Q: What is the target?

A: It is a DUF2256 domain-containing protein from Xanthomonadales, possibly a single domain of it. The binder is a nanobody.

Q: Here is the target sequence: MAEPEIYCPLCAWRPLGSSRWLCSRRMGGCGTQWNTFWTGGVCPGCGYRWEITACLACRKFSLHRDWYHWPEPQTQGEQQEQELETSSH

And the starting nanobody: QVQLVESGGGLVQPGGSLRLSCAASGRTSSNYTDNWVRQPPGKGLEWVSGIDHKDGETTYADSVEGRFTIIRDNDKKMVYLQMTSLKTEDTAVYYCARTYESDNIIDYEGQGTQVTVSS

In silico complex, binder last:
Amino acid sequence: MAEPEIYCPLCAWRPLGSSRWLCSRRMGGCGTQWNTFWTGGVCPGCGYRWEITACLACRKFSLHRDWYHWPEPQTQGEQQEQELETSSH
Amino acid sequence: QVQLVESGGGLVQPGGSLRLSCAASGRTSSNYTDNWVRQPPGKGLEWVSGIDHKDGETTYADSVEGRFTIIRDNDKKMVYLQMTSLKTEDTAVYYCARTYESDNIIDYEGQGTQVTVSS
Repeated sequence: MAEPEIYCPLCAWRPLGSSRWLCSRRMGGCGTQWNTFWTGGVCPGCGYRWEITACLACRKFSLHRDWYHWPEPQTQGEQQEQELETSSH
Repeated sequence: QVQLVESGGGLVQPGGSLRLSCAASGRTSSNYTDNWVRQPPGKGLEWVSGIDHKDGETTYADSVEGRFTIIRDNDKKMVYLQMTSLKTEDTAVYYCARTYESDNIIDYEGQGTQVTVSS
């Protein structure tokens, strides 16, 4: 089962295990700091779902869901094409 | 520490224009980007636009590109959002936010500025 790669969709920066994001009180949060990718963007302190995530390298916001990049279907498609070709015999 | 205060919201008709202002005060010691973020009624935060402190690069959400312009005035320590061709879906509370290399958003008290686009 493929796990997604996590990196900024705008600049390709890859978060470190030590990276922390803030559940901003100004925008309705609680002040908790955590790695947002441990929880899929949900603050463990208050449950706020952060749908945008700021990149700590390029400083731009993007949709949290756009940070998750799954392996290319090309590898899976080649396996399926080969199985289909075999079954056609 | 940095304080950001938004102003300039109001009630406008569709197709109208409005300019939001963000006054920055306090000390800044690292590279940052100033951003406009909005929260439509009953929905989550949506990023709108950003301008980089160092090189002035501007970026826009697809939904506002071509209609909104982010402008920085370093001498006055102001960031503006010039909005034109406003639509009802632009109705939201607008916040300015500063993002740093090691910190996303500086905590401070503020209420944002309400923009309401309605016939």

Where do they meet?

A: Numbering each chain sequentially, without an antibody scheme, the target's site combines basic R25, R26, R59 and K60 with hydrophobic W21, M27, W50, I52 and F61. All structures and outcomes here are computed predictions, so experiments might show something different.

Q: The starting nanobody is our working design. Is the first step, E101K, bad news for binding?

A: Yes, predicted binding suffers. Binder E101, in CDR3, forms a salt bridge with target R59, and with lysine the complex cannot be placed reliably. Like charges probably repel.

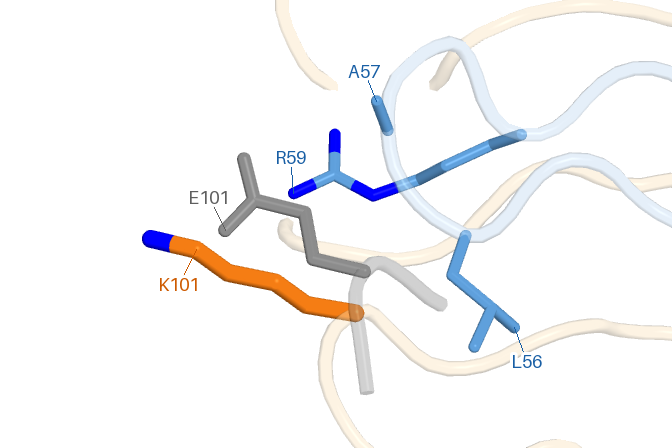
E101K near target L56, A57 and R59, with the old side chain gray, the new one orange and target residues blue. Here and below, any dashes link polar atoms that lie close in one sampled model; the text follows the consensus of the predictions, so the two can differ.

Q: Might N35M be expected to bind more poorly?

A: Yes, poorer binding is expected. Binder N35, just after CDR1, rests against target F61. The methionine variant has no dependable pose, perhaps because the longer side chain crowds that ring.

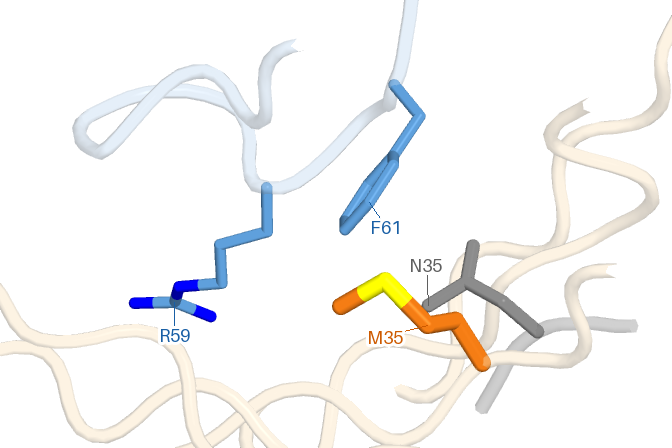
N35M with target R59 and F61.

Q: Does S102D with D103E represent an improvement?

A: Yes, a large predicted one, and both join the working design. Binder position 102 goes from grazing target L56 to a backbone-to-backbone hydrogen bond with it, while 103 still only brushes it. Binder Q39 gains a hydrogen bond to target Y48, and binder D107 to the backbone of target R26. The binder loses E101's salt bridge and Y108's packing on target R26. CDR3 may settle more favorably, but neither mutation can be credited alone.

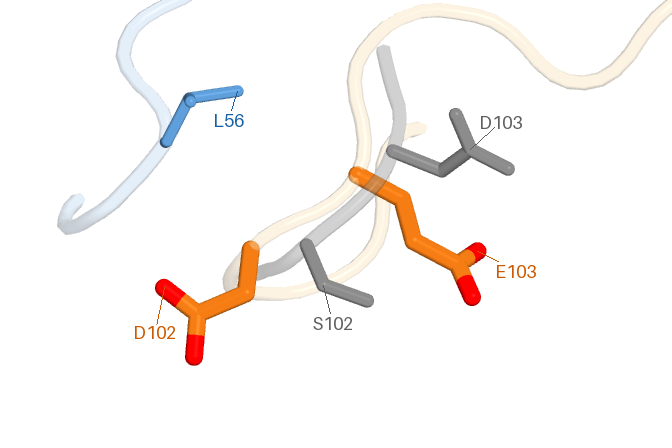
S102D and D103E beside target L56.

Q: Is N31D plus E101Y bad news?

A: Yes, modelled binding suffers greatly. In the working design, binder N31 leans on target R59, and binder E101 skims target L56, A57 and R59. The variant yields no trustworthy arrangement, and the two effects cannot be separated.

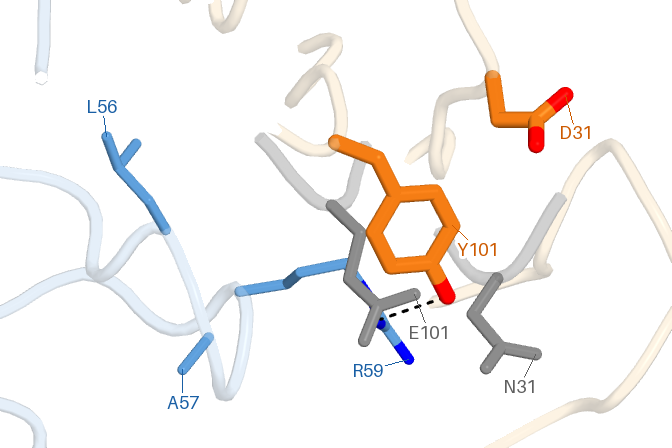
N31D and E101Y with target L56, A57 and R59.

Q: Might E101Q bind more poorly?

A: Yes, far poorer binding is expected, with no reliable pose. Glutamine keeps glutamate's size but drops its charge. That suggests a negative charge near target R59 matters even when, as here, direct contact is slight.

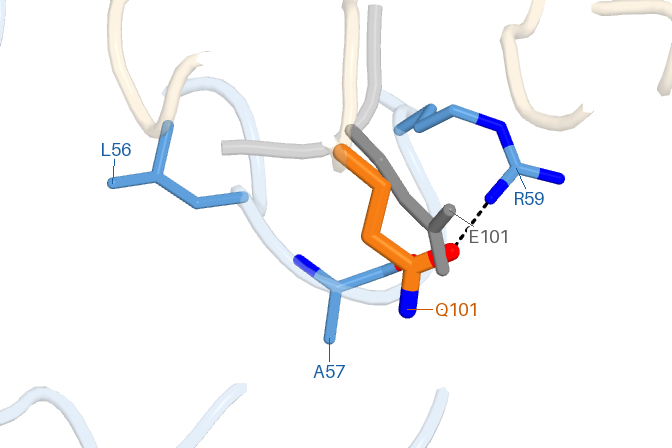
E101Q near target L56, A57 and R59.

Q: Does D52E improve binding?

A: No, it is a large predicted regression. Either acid at this CDR2 position forms a salt bridge with target R59, but binder D107 loses its hydrogen bond to the backbone of target R26. The extra length may shift the nanobody, though the contacts hardly explain so large a drop.

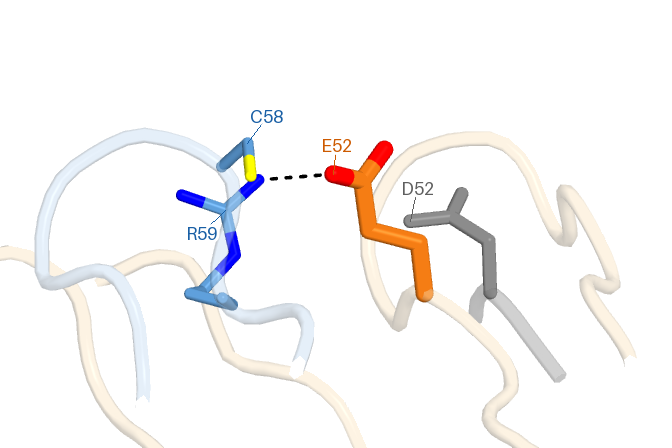
D52E beside target C58 and R59.

Q: Is I106S bad news for binding?

A: No, good news: predicted binding rises, and the working design takes it. In CDR3, isoleucine has no steady target contact, whereas serine lightly touches target L22 and R26. Binder E101 also regains its salt bridge with target R59, so the small polar residue may help indirectly, by letting the loop settle.

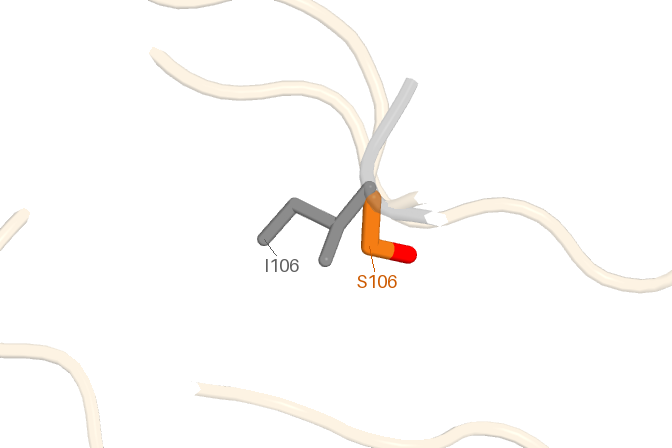
I106S, with no target residue close enough to be drawn.

Q: Would Y32E with T59E be expected to weaken binding?

A: Yes, much weaker binding is expected. Binder position 59 goes from grazing target K60 to packing against it with a salt bridge, while binder position 32 stays at the fringe of target R59. However, binder E101 loses its salt bridge, and binder Y95 its hydrogen bond to the backbone of target R26. A new charge pair need not bring a net gain, though which mutation costs more is unclear.

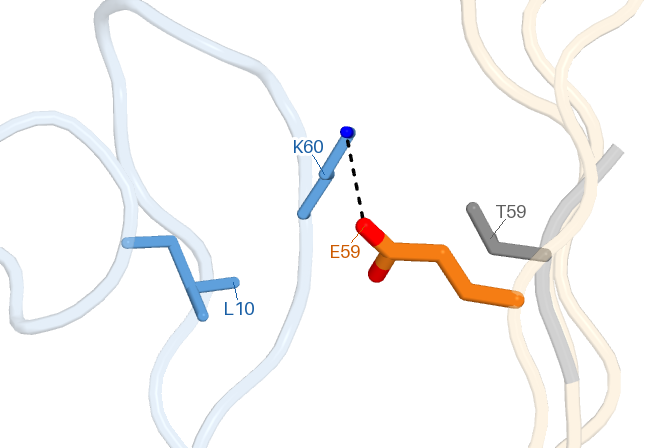
T59E with target L10 and K60.

Q: Is Y100D an improvement?

A: No, a large computed regression. Binder Y100 only brushes target C55, L56 and R59, and aspartate brushes just R59. Binder N31 and T33 gain contacts with that arginine, but E101 loses its hold on it, and binder D102 loses its backbone bond to target L56. The tyrosine may support CDR3's shape.

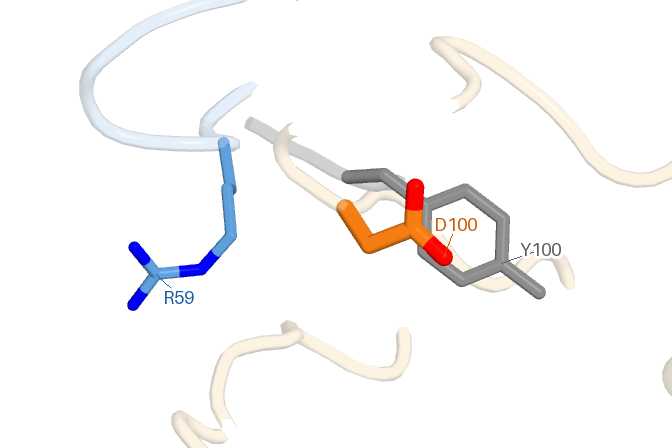
Y100D near target R59.

Q: Does D52I spell trouble for binding?

A: Yes, predicted binding falls sharply. Isoleucine cannot replace binder D52's salt bridge to target R59, and no convincing complex emerges. Together with D52E, this suggests that both charge and short length matter.

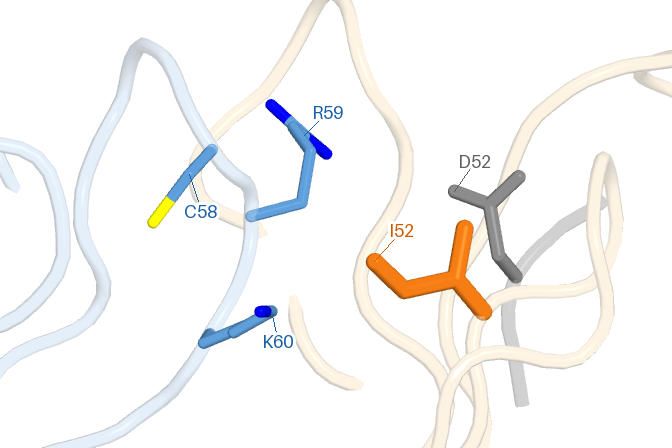
D52I with target C58, R59 and K60.

Q: Might T33G bind more poorly?

A: Yes, far more poorly in the model. Binder T33, in CDR1, hydrogen-bonds to target R59, which glycine scarcely reaches. Binder A97 gains packing on target F61, but binder N104 comes away from target W21 and L22. Threonine probably helps hold the arginine in place.

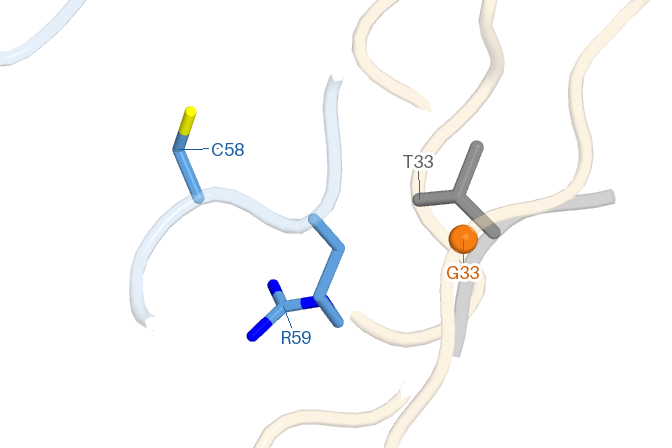
T33G beside target C58 and R59.

Q: Does D107K represent an improvement?

A: No, a severe predicted regression. Binder D107 lies against target L22, S24 and R25, hydrogen-bonding to S24 and the backbone of R25. With lysine the pose is uncertain, plausibly because it cannot accept those bonds and brings positive charge to an arginine-rich loop.

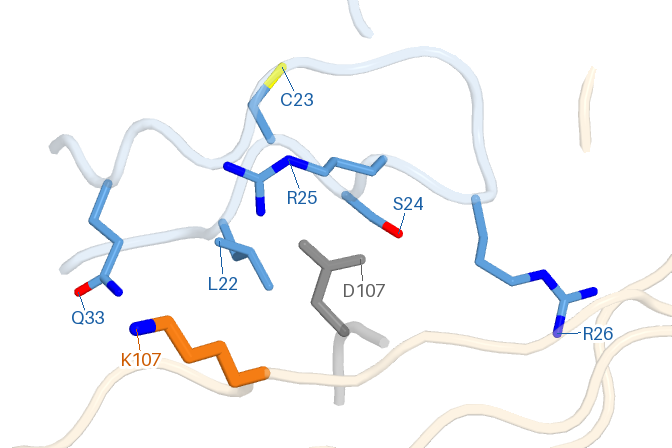
D107K with target residues including L22, S24, R25 and R26.

Q: Is N35W together with D102L bad news?

A: Yes, computed binding suffers badly. The working design has binder N35 against target F61 and binder D102 bonded to target L56 through their backbones, while the variant cannot be placed with confidence. Crowding by tryptophan would fit the N35M result, but this step isolates neither mutation.

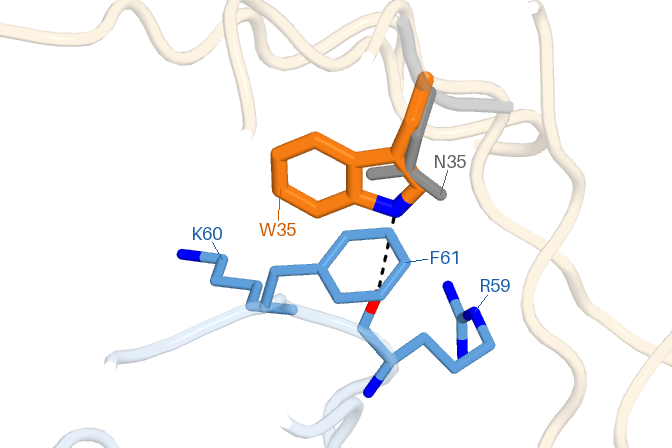
N35W with target R59, K60 and F61.

Q: Should we expect poorer binding from N104F?

A: Yes, poorer binding is predicted. Binder N104, in CDR3, sits against target W21 and L22, and phenylalanine extends that contact to target R20 and Q33. The wider packing doesn't explain the loss, though this spot may prefer a small polar group.

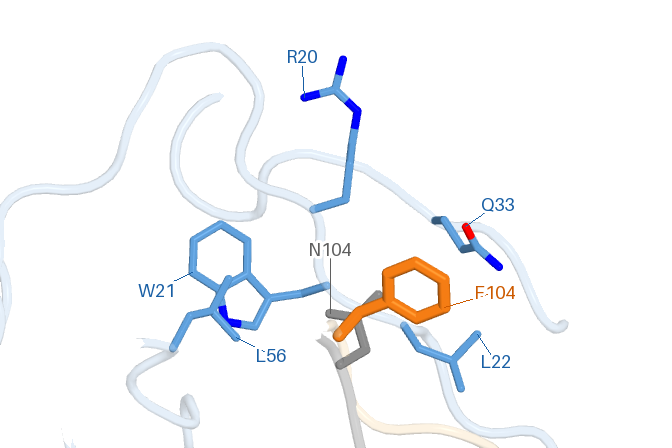
N104F among target R20, W21, L22, Q33 and L56.

Q: Does T33P improve on the working design?

A: No, it is a large modelled regression, without a dependable pose. Like glycine, proline lacks a hydroxyl for bonding to target R59, and it may also distort the binder's backbone.

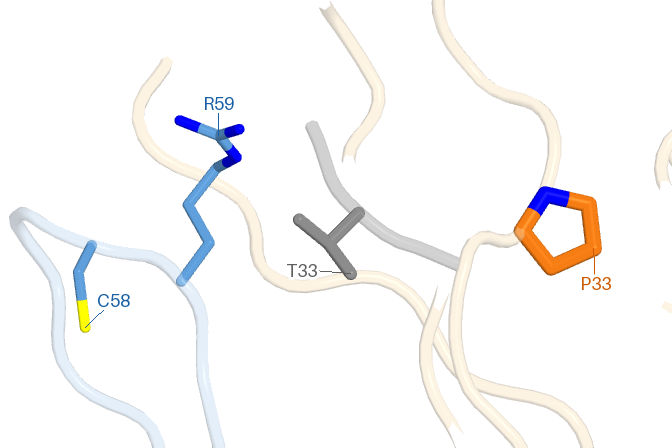
T33P laid onto the earlier design's pose, near target C58 and R59.

Q: Is N35G with T99A bad news for binding?

A: Yes, predicted binding drops steeply. Binder N35 and T99 both rest on target F61, and T99 also lies against target R59 and hydrogen-bonds to its backbone. Trimming both leaves no reliable complex, presumably through lost support, though each mutation's share is unknown.

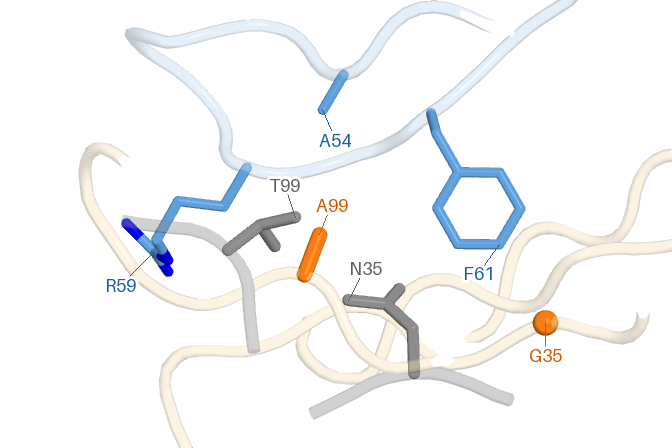
N35G and T99A with target A54, R59 and F61.

Q: Might T99Q bind more poorly?

A: Yes, far poorer binding is expected, and the pose is unresolved. Glutamine can form hydrogen bonds too, but it is probably too long for threonine's place against target R59 and F61.

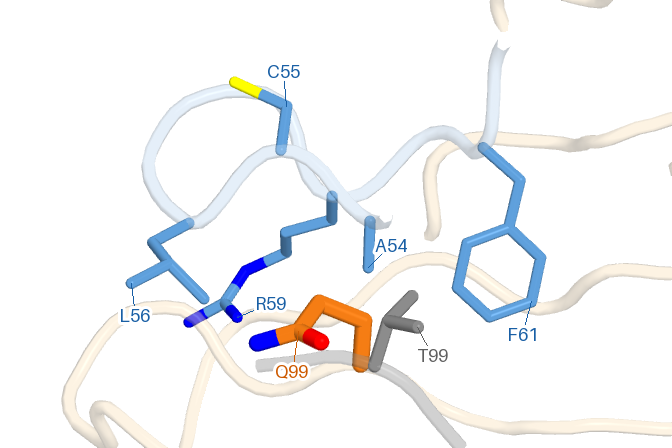
T99Q with target residues including L56, R59 and F61.

Q: Does N104D represent an improvement?

A: Yes, a predicted improvement, and it enters the working design. Aspartate stays against target W21 and trades packing on target L22 for a hydrogen bond to its backbone. Binder W47 also gains contact with target I52. A stronger hydrogen-bond acceptor of the same size seems to suit this strand.

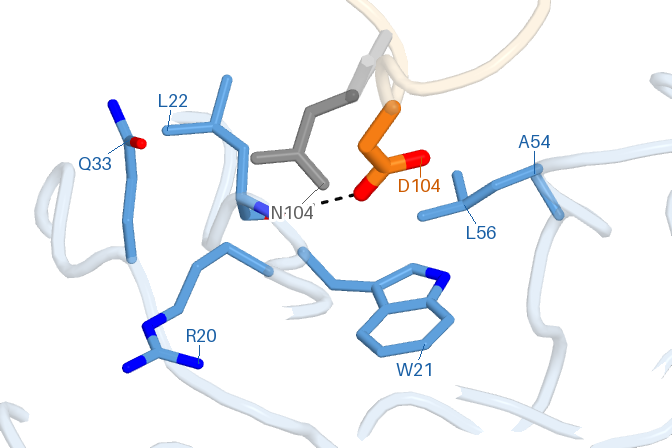
N104D with target residues including R20, W21 and L22.

Q: Is E101S bad news?

A: Yes, modelled binding suffers heavily. Glutamate's packing and salt bridge with target R59 give way to faint contact with target L56, A57 and R59. Binder V37, W47 and D107 also lose packing on target M27, I52 and S24, respectively. Every replacement tried here removes the negative charge, which is the likely common cause.

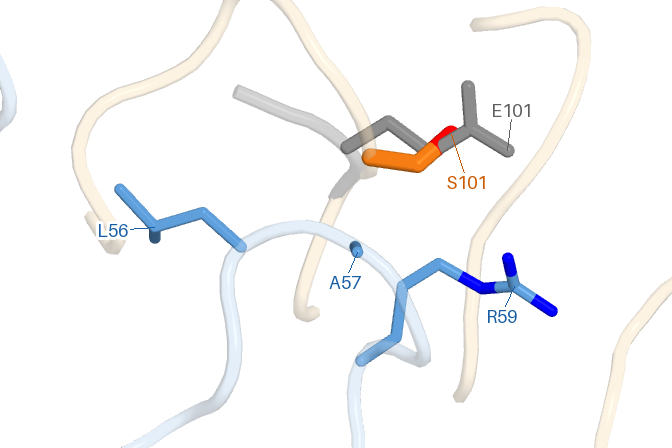
E101S near target L56, A57 and R59.

Q: Which design comes out best overall?

A: The one carrying S102D, D103E, N104D and I106S. It is predicted to bind far better than the start, with a confidently modelled interface. Its sequence is: QVQLVESGGGLVQPGGSLRLSCAASGRTSSNYTDNWVRQPPGKGLEWVSGIDHKDGETTYADSVEGRFTIIRDNDKKMVYLQMTSLKTEDTAVYYCARTYEDEDISDYEGQGTQVTVSS

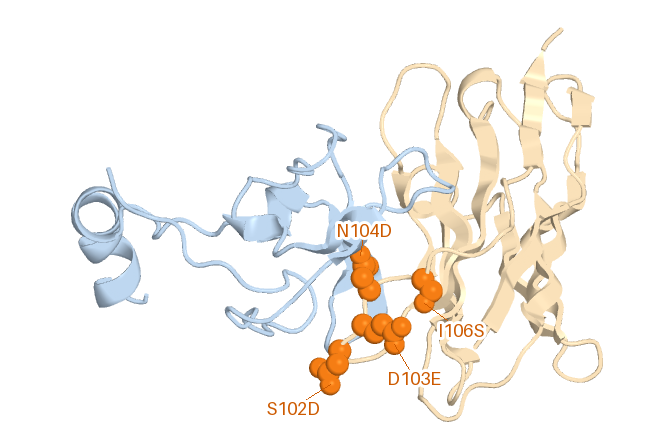
The whole final complex, with the target pale blue, the binder pale orange and side chains that differ from the start as orange spheres.

Q: What does this target want from a binder?

A: The predictions favor acidic and small polar side chains fitted closely around its basic residues. Target R59 is central, held by a short acid at binder position 52, glutamate at 101 and threonines at 33 and 99. Binder D107 grips the target loop from S24 to R26, while binder E6 and E57 pair with target R26 and K60. Hydrophobic binder residues V37, L45 and W47 cover the patch formed by target M27, W50, I52 and F61, with binder N35 also against that last ring.

Elsewhere in CDR3, the predictions favor Y100, D102 and E103 as a pair, aspartate at 104 and serine at 106. They disfavor removing the acids at 52, 101 or 107, adding bulk at 35, 99 or 104, and putting glycine or proline at 33. Negative charge alone is not enough: as D52E and Y100D suggest, an acid needs a suitable length and position.